Side-chain replacements in a nanobody against a cyanobacterial HxlR-type protein

The target was an HTH hxlR-type domain-containing protein from Cyanophyceae: MDHQRGFQQGEHQGECKAELALKVIQGRWSVLILRELVDGIQRFSDLQRALEGVSQKVLTAQLRDLEADGVVHRTIHPEVPPRVDYALTDLGIELLPVLDGLHAWGERQADFNAASR

The starting nanobody, numbered sequentially along its chain, was: EVQLVESGGGVVQPGGSLRLSCAASGFEIKNFYMSWVRQAPGKGPEWVSSINGVTGYELYADSVKGRFTISRDNSKNTLYLQMNSLRPEDTALYYCARDLFWELFRRRHRRYQHSSQGTLVTVSS

Folding the sequences together gives this model.
Amino acid sequence: MDHQRGFQQGEHQGECKAELALKVIQGRWSVLILRELVDGIQRFSDLQRALEGVSQKVLTAQLRDLEADGVVHRTIHPEVPPRVDYALTDLGIELLPVLDGLHAWGERQADFNAASR
Amino acid sequence: EVQLVESGGGVVQPGGSLRLSCAASGFEIKNFYMSWVRQAPGKGPEWVSSINGVTGYELYADSVKGRFTISRDNSKNTLYLQMNSLRPEDTALYYCARDLFWELFRRRHRRYQHSSQGTLVTVSS
Repeated sequence: MDHQRGFQQGEHQGECKAELALKVIQGRWSVLILRELVDGIQRFSDLQRALEGVSQKVLTAQLRDLEADGVVHRTIHPEVPPRVDYALTDLGIELLPVLDGLHAWGERQADFNAASR
Repeated sequence: EVQLVESGGGVVQPGGSLRLSCAASGFEIKNFYMSWVRQAPGKGPEWVSSINGVTGYELYADSVKGRFTISRDNSKNTLYLQMNSLRPEDTALYYCARDLFWELFRRRHRRYQHSSQGTLVTVSS
């Protein structure tokens, strides 16, 4: 339901690249999926087990969005039954230092808020 | 093809200095954590220093703080390690690597990609 890029809005002439980047990681589970994939290649069932409370439908949609964004790669191995693996792409790995920078900024914001209370 | 090629190793007396270089191709170092790692004879790998390519934030092992400086030149796609006040215990094979470090979710062990071959640094009188 909420897995579209470019959430339903009135017509607009284009999007800021920062807004596009934020949409990649704004899903409830997106950052947590990245966390699991940093540990290496993961099967769907491994991700579902690690992400307590995520439904199969939601996890499938989140992974599809991340794949469409070029952040995650899906590989189907021709076993019986077939094994489906997920891994970070290079573009996905590039998000890690970016998110650390954003987190550092958030810590400074929290300090400002505490000081003004 | 992703490649990392290091240089600058050699023999130096205690108290001396060396500057290591690591030229990257096939990716842009400004988009990744990049790390220097060393391995002394008969020992396992030891993390030395990292730089967040996006923010420029630098991290150092306690054993090298104040003596070593990591840096980069994004226009040359090259990572550097300036090593000052060298000690015999700094003797090791030094290599650079693209690092899967993520400080937000700290890892027990670092995971490296595309490590270079290494350059030998020997500190002896």

All structures and changes in binding described here were computed by a model, and none was measured.

The first step made the binder replacements W102->H, E103->R and L104->S. W102 had lain against target V31, L34, R35, V38, L96 and L99, and all three residues had hydrogen-bonded to target D100. The combination was predicted to impair binding severely. The variant could not be placed reliably, perhaps because so many contacts were disturbed together.

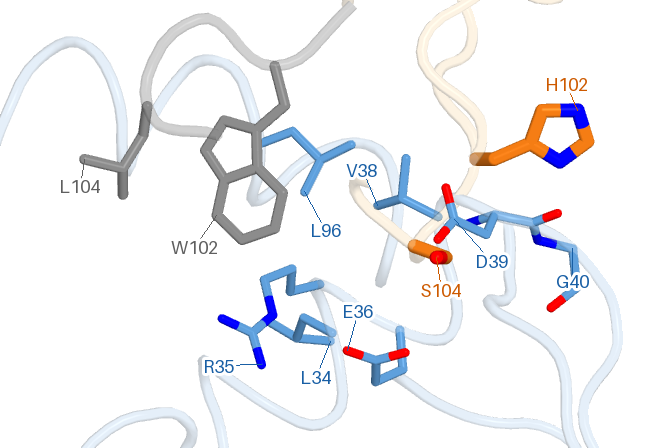
W102->H and L104->S overlaid on the earlier pose near target L34, V38 and L96, with old side chains gray, new ones orange and target residues blue. Dashes in these pictures mark polar contacts in a single prediction; only those that persist from model to model count as bonds in the text.

Next came R98->Y, L100->M and L104->H. Binder R98 had formed a salt bridge with target D90, while the leucines had touched target I93 and H103, respectively. In the model, the variant looked like a far worse binder than the incumbent, still the starting design. No dependable pose emerged to show which replacement mattered.

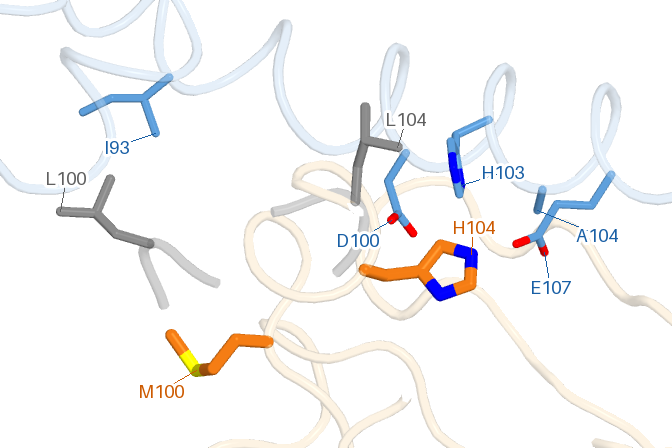
L104->H and L100->M with target I93, D100 and H103.

N31->P and L100->Y changed binder residues resting on target E94 and I93. According to the prediction, this variant bound far worse than the incumbent, and its placement was uncertain. Proline may have constrained its loop, or tyrosine may have been too bulky.

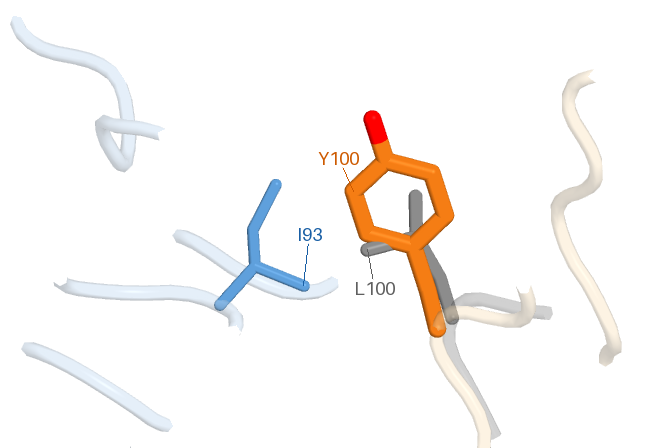
L100->Y beside target I93.

The following step combined V54->A, T55->S and R98->Y. Binder V54 had covered target P97 and V98, T55 had grazed that helix, and R98 had paired with target D90. Relative to the incumbent, the replacements made a much poorer predicted binder, with no convincing pose. Losing either nonpolar surface or the salt bridge could have been responsible.

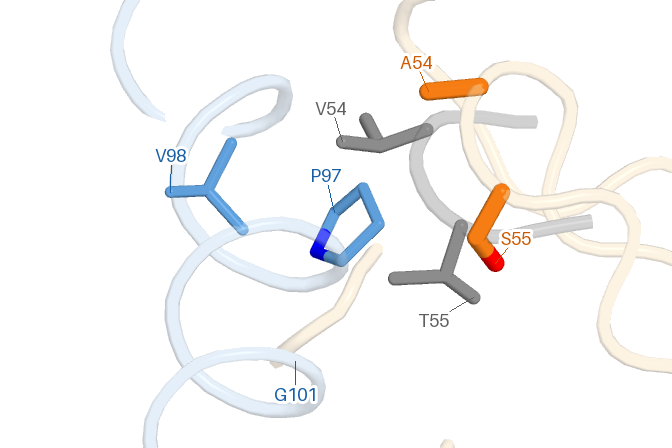
V54->A and T55->S overlaid on the earlier pose, with target P97, V98 and G101.

L100->V, F101->G and R107->K altered the binder's contact with target I93, its light touch on L96 and its salt bridge to D39. Predicted binding strength stayed about the same, and the incumbent was kept. Valine still reached target I93, while lysine found no stable partner. Binder F105 left target V31, but binder E103 no longer crowded the like-charged target D100, so losses and gains may have cancelled.

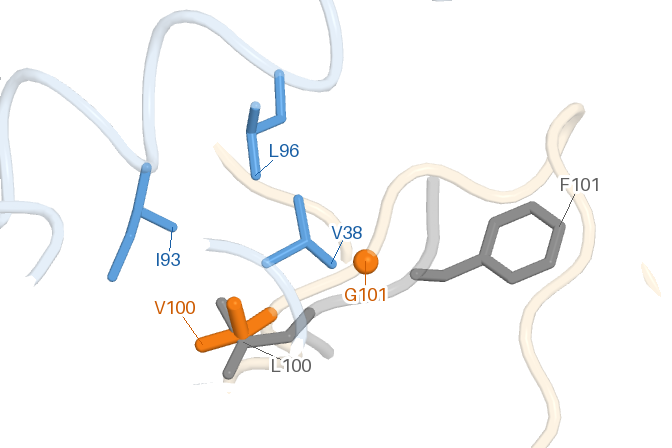
L100->V and F101->G with target V38, I93 and L96.

Y33->G came with R107->N. Binder Y33 had rested on target P97 and hydrogen-bonded to D100, and binder R107 had paired with target D39. The pair was expected to weaken binding greatly. The model gave no trustworthy pose, plausibly because an aromatic contact and a charge pair vanished at once.

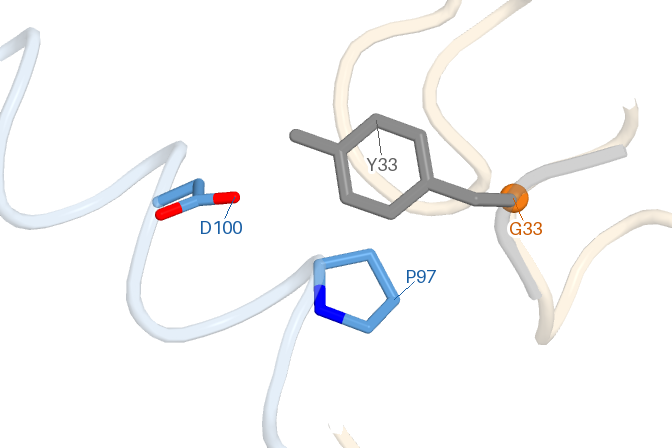
Y33->G overlaid on the earlier pose, with target P97 and D100.

E103->L and L104->I changed two binder residues whose backbones hydrogen-bonded to target D100. E103 had also held its negative charge near that aspartate, and L104 had touched target H103. The modelled variant looked like a better binder and became the incumbent. Both backbone bonds survived, and I104 lay against target L99, D100 and H103. Relief of repulsion and broader packing could each have helped.

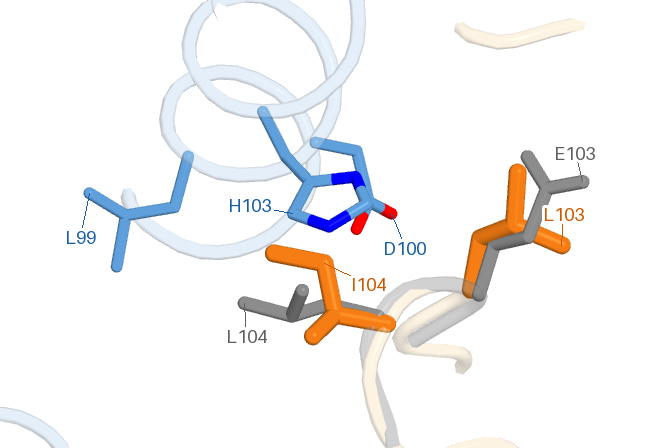
E103->L and L104->I with target L99, D100 and H103.

On that background, W102->G removed the binder's ring from the largely nonpolar patch around target L34 and L96, and R107->K changed the partner of target D39. By the prediction, the variant bound worse than the incumbent. Lysine kept the salt bridge, but glycine only brushed target D100. Binder F105 picked up target V38, apparently too little to replace the tryptophan.

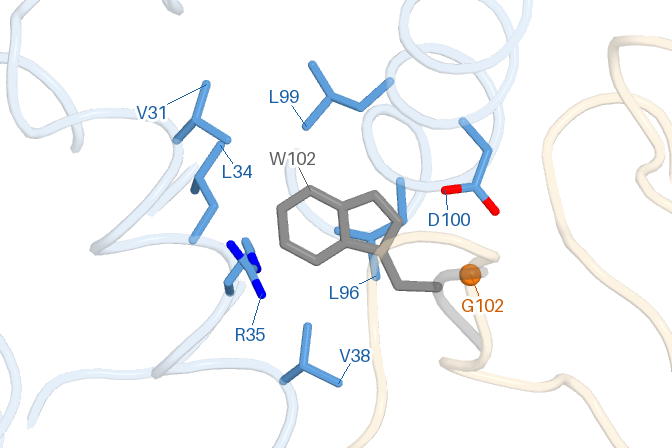
W102->G with target V31, L34, R35, V38, L96, L99 and D100.

V54->I enlarged the binder residue on target P97 and V98, while W102->Y offered the nonpolar patch a different ring. Together they made a poorer predicted binder than the incumbent. Isoleucine kept valine's contacts, but tyrosine reached only target V38 and L96 and lacked the hydrogen bond to D100, making it the likelier cause.

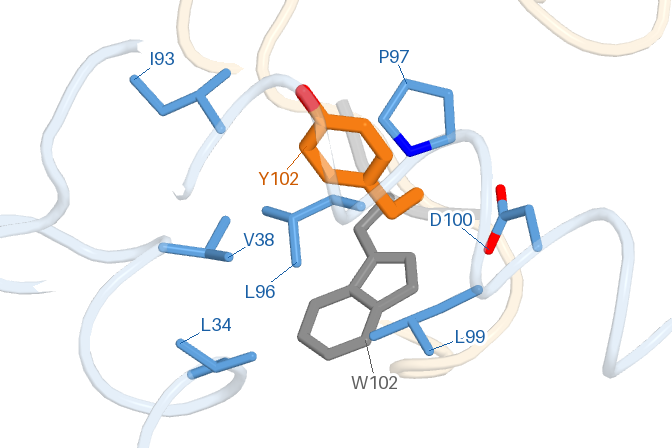
W102->Y with target L34, V38, L96, L99 and D100.

Then F32->Y was paired with R107->K. Binder F32 had sat against target I93 and E94, and R107 against target D39. Computed binding strength was roughly unchanged, so neither was retained. The new hydroxyl hydrogen-bonded to target E94, a gain possibly offset as lysine drew back from target D39 and binder F105 lost target V31.

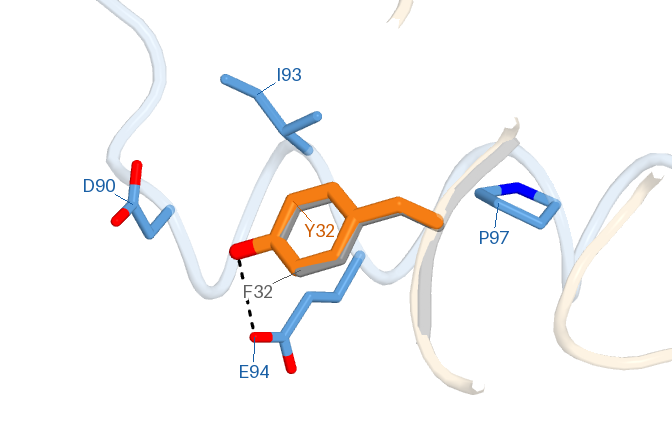
F32->Y with target D90, I93, E94 and P97.

F32->Y was tried again, with F101->G and W102->Y. The old binder rings had met target I93 and E94, the edge of L96, and the nonpolar patch, respectively. The set was predicted to impair binding. Y32 again bonded to target E94, but G101 had no lasting contact and Y102 merely skimmed target D100. Lost packing probably outweighed the added bond.

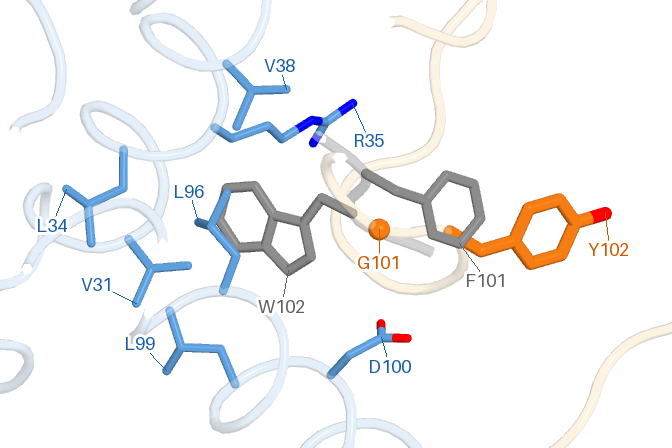
W102->Y and F101->G with target V31, L34, V38, L96 and D100.

Another step joined L100->V, W102->G and R107->K, at binder positions contacting target I93, the nonpolar patch and D39. In the model this looked like a better binder, and it became the incumbent. V100 touched target V38 as well as I93, and K107 bridged to target E36 and D39, despite approaching the positive R35. Binder F105 spread onto target V38, L96 and L99, which G102 left uncovered. The same variant without L100->V had lost ground, so valine made the difference here, perhaps by letting the loop resettle.

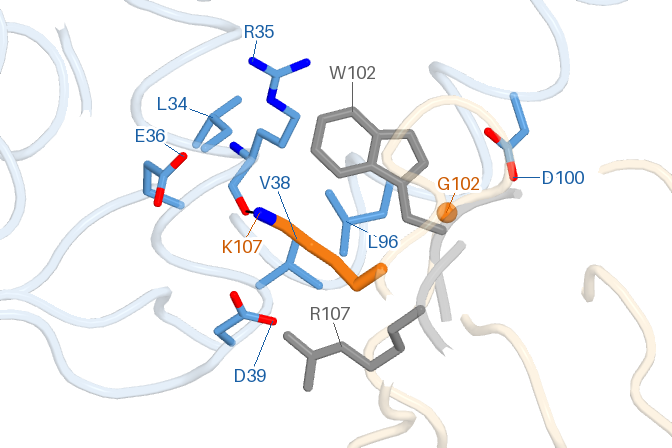
W102->G and R107->K with target R35, E36, V38, D39 and L96.

F32->K, V100->M and Q113->L followed. Binder F32 and V100 had shared target I93, and Q113 had hydrogen-bonded to target D90. According to the prediction, the variant bound far worse than the incumbent. With no reliable pose, lost aromatic packing, crowding and the missing hydrogen bond all remained possible causes.

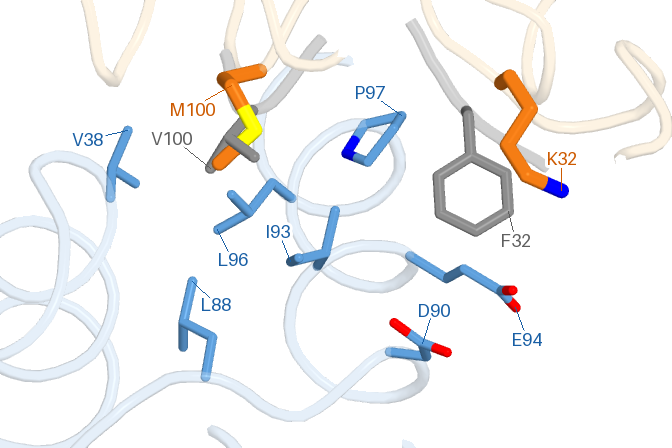
V100->M and F32->K with target V38, D90, I93 and E94.

R98->Q, F101->G and G102->Y changed the binder's salt bridge to target D90 and two residues in light contact with target L96, P97 and D100. They made a much poorer predicted binder than the incumbent. Glutamine found no steady partner, and tyrosine only grazed the patch. Binder V100, L103 and I104 also lost contacts, including a backbone bond to target D100, suggesting that the whole loop had shifted.

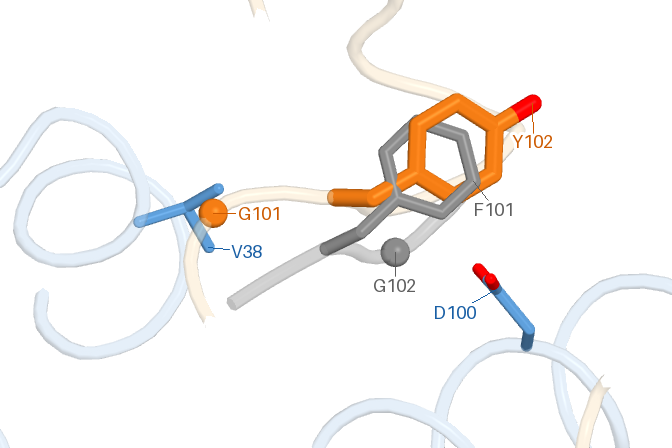
G102->Y and F101->G near target V38 and D100, with the earlier binder overlaid on the new pose.

I104->V and F105->N were made together. Binder I104 had touched target L99 and H103, and F105 had covered much of the nonpolar patch. Predicted binding strength fell sharply. V104 kept only its backbone bond to target D100, while N105 touched target V38 and hydrogen-bonded to D39. With glycine at binder position 102, the patch probably had no large side chain left to cover it.

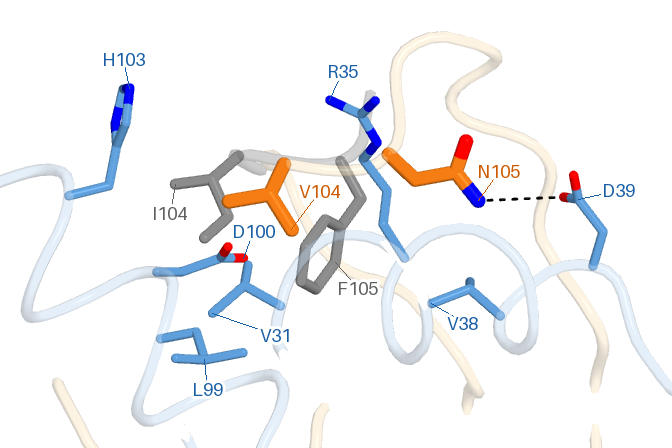
F105->N and I104->V with target V31, V38, D39, L99 and H103.

V100->W and F105->Q replaced the binder's valine on target V38 and I93 and its ring on the nonpolar patch. They were expected to harm binding greatly, and no credible pose was found. Tryptophan may have overfilled the valine's space, while polar glutamine would be a poor substitute for phenylalanine.

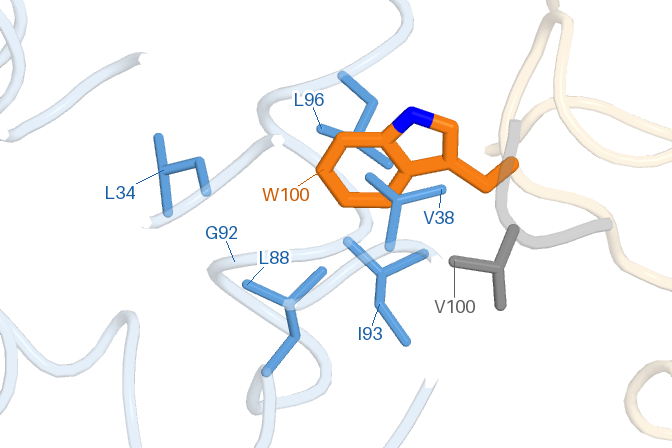
V100->W overlaid on the earlier pose, with target L34, V38, L88, I93 and L96.

F32->Y was then combined with G102->W. Binder F32 had lain on target I93 and E94, and G102 had hardly reached target D100. The modelled variant looked like a better binder and became the incumbent. W102 regained the patch and its bond to target D100, binder F105 withdrew from target V38 and L96, and Y32 bonded to target E94. The tryptophan's broad contact was a likely contributor, though this step did not separate the two replacements.

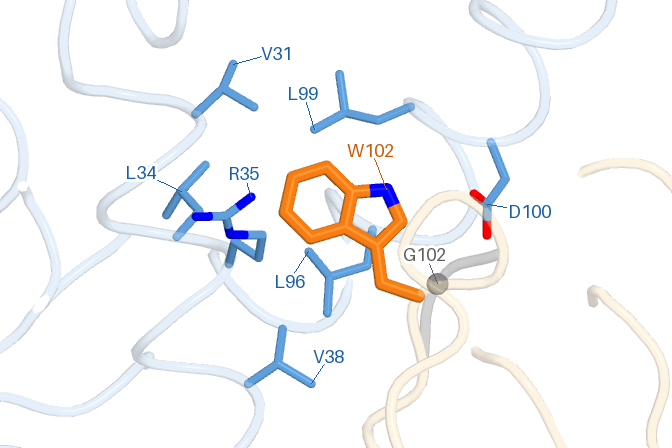
G102->W with target V31, L34, R35, V38, L96, L99 and D100.

R111->G and Q113->E changed two polar binder residues. R111 had hydrogen-bonded to the backbone of target L37 and V38 and rested on D39 and G40, while Q113 had bonded to target D90. The variant was predicted to bind far worse than the incumbent. Neither new residue held a contact, plausibly because glycine had no reach and glutamate was repelled by target D90.

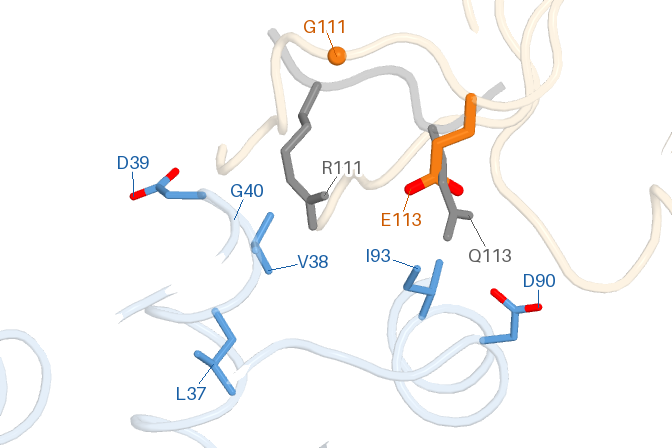
R111->G and Q113->E with target L37, V38, D39, G40 and D90.

The best design overall carried F32->Y, L100->V, E103->L, L104->I and R107->K. It was predicted to bind far better than the start, with moderate confidence in its modelled interface. Its sequence was: EVQLVESGGGVVQPGGSLRLSCAASGFEIKNYYMSWVRQAPGKGPEWVSSINGVTGYELYADSVKGRFTISRDNSKNTLYLQMNSLRPEDTALYYCARDVFWLIFRKRHRRYQHSSQGTLVTVSS

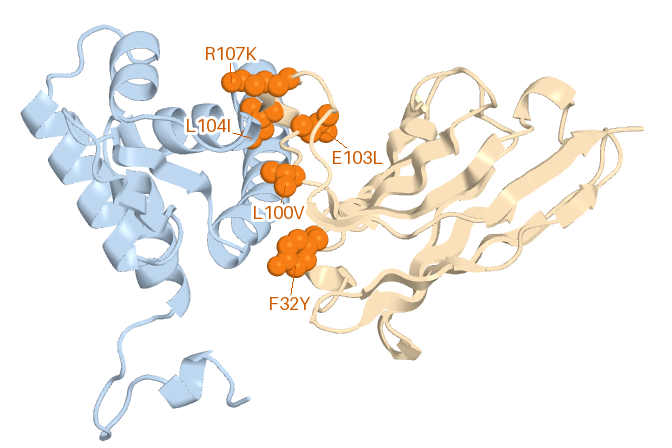
The final complex, with the target pale blue, the binder pale orange and side chains that differ from the start as orange spheres.

The predictions favored a binder that covered the target's helical patch of V31, L34, V38, L96 and L99 with large nonpolar rings. Binder W102 did this most fully, supported by F105. Tyrosine at 102 covered little, and glycine succeeded only in a design with V100, where F105 took over. Nearby, the preferred binder residues were a compact valine at 100, and uncharged leucine and isoleucine at 103 and 104 with their backbones bonded to target D100. Binder Y32, Y33 and V54 lined the target helix from I93 to D100.

Around this core, the predictions favored positive charges and hydrogen-bond donors facing the target's acids: binder R98 and Q113 at target D90, and binder R111 and a lysine or arginine at 107 near target D39. The changes to avoid, judged from replacements made in combination, were stripping away those polar partners, placing acids near target D90 or D100, putting long or bulky residues at binder position 100, and making binder positions 104 or 105 polar.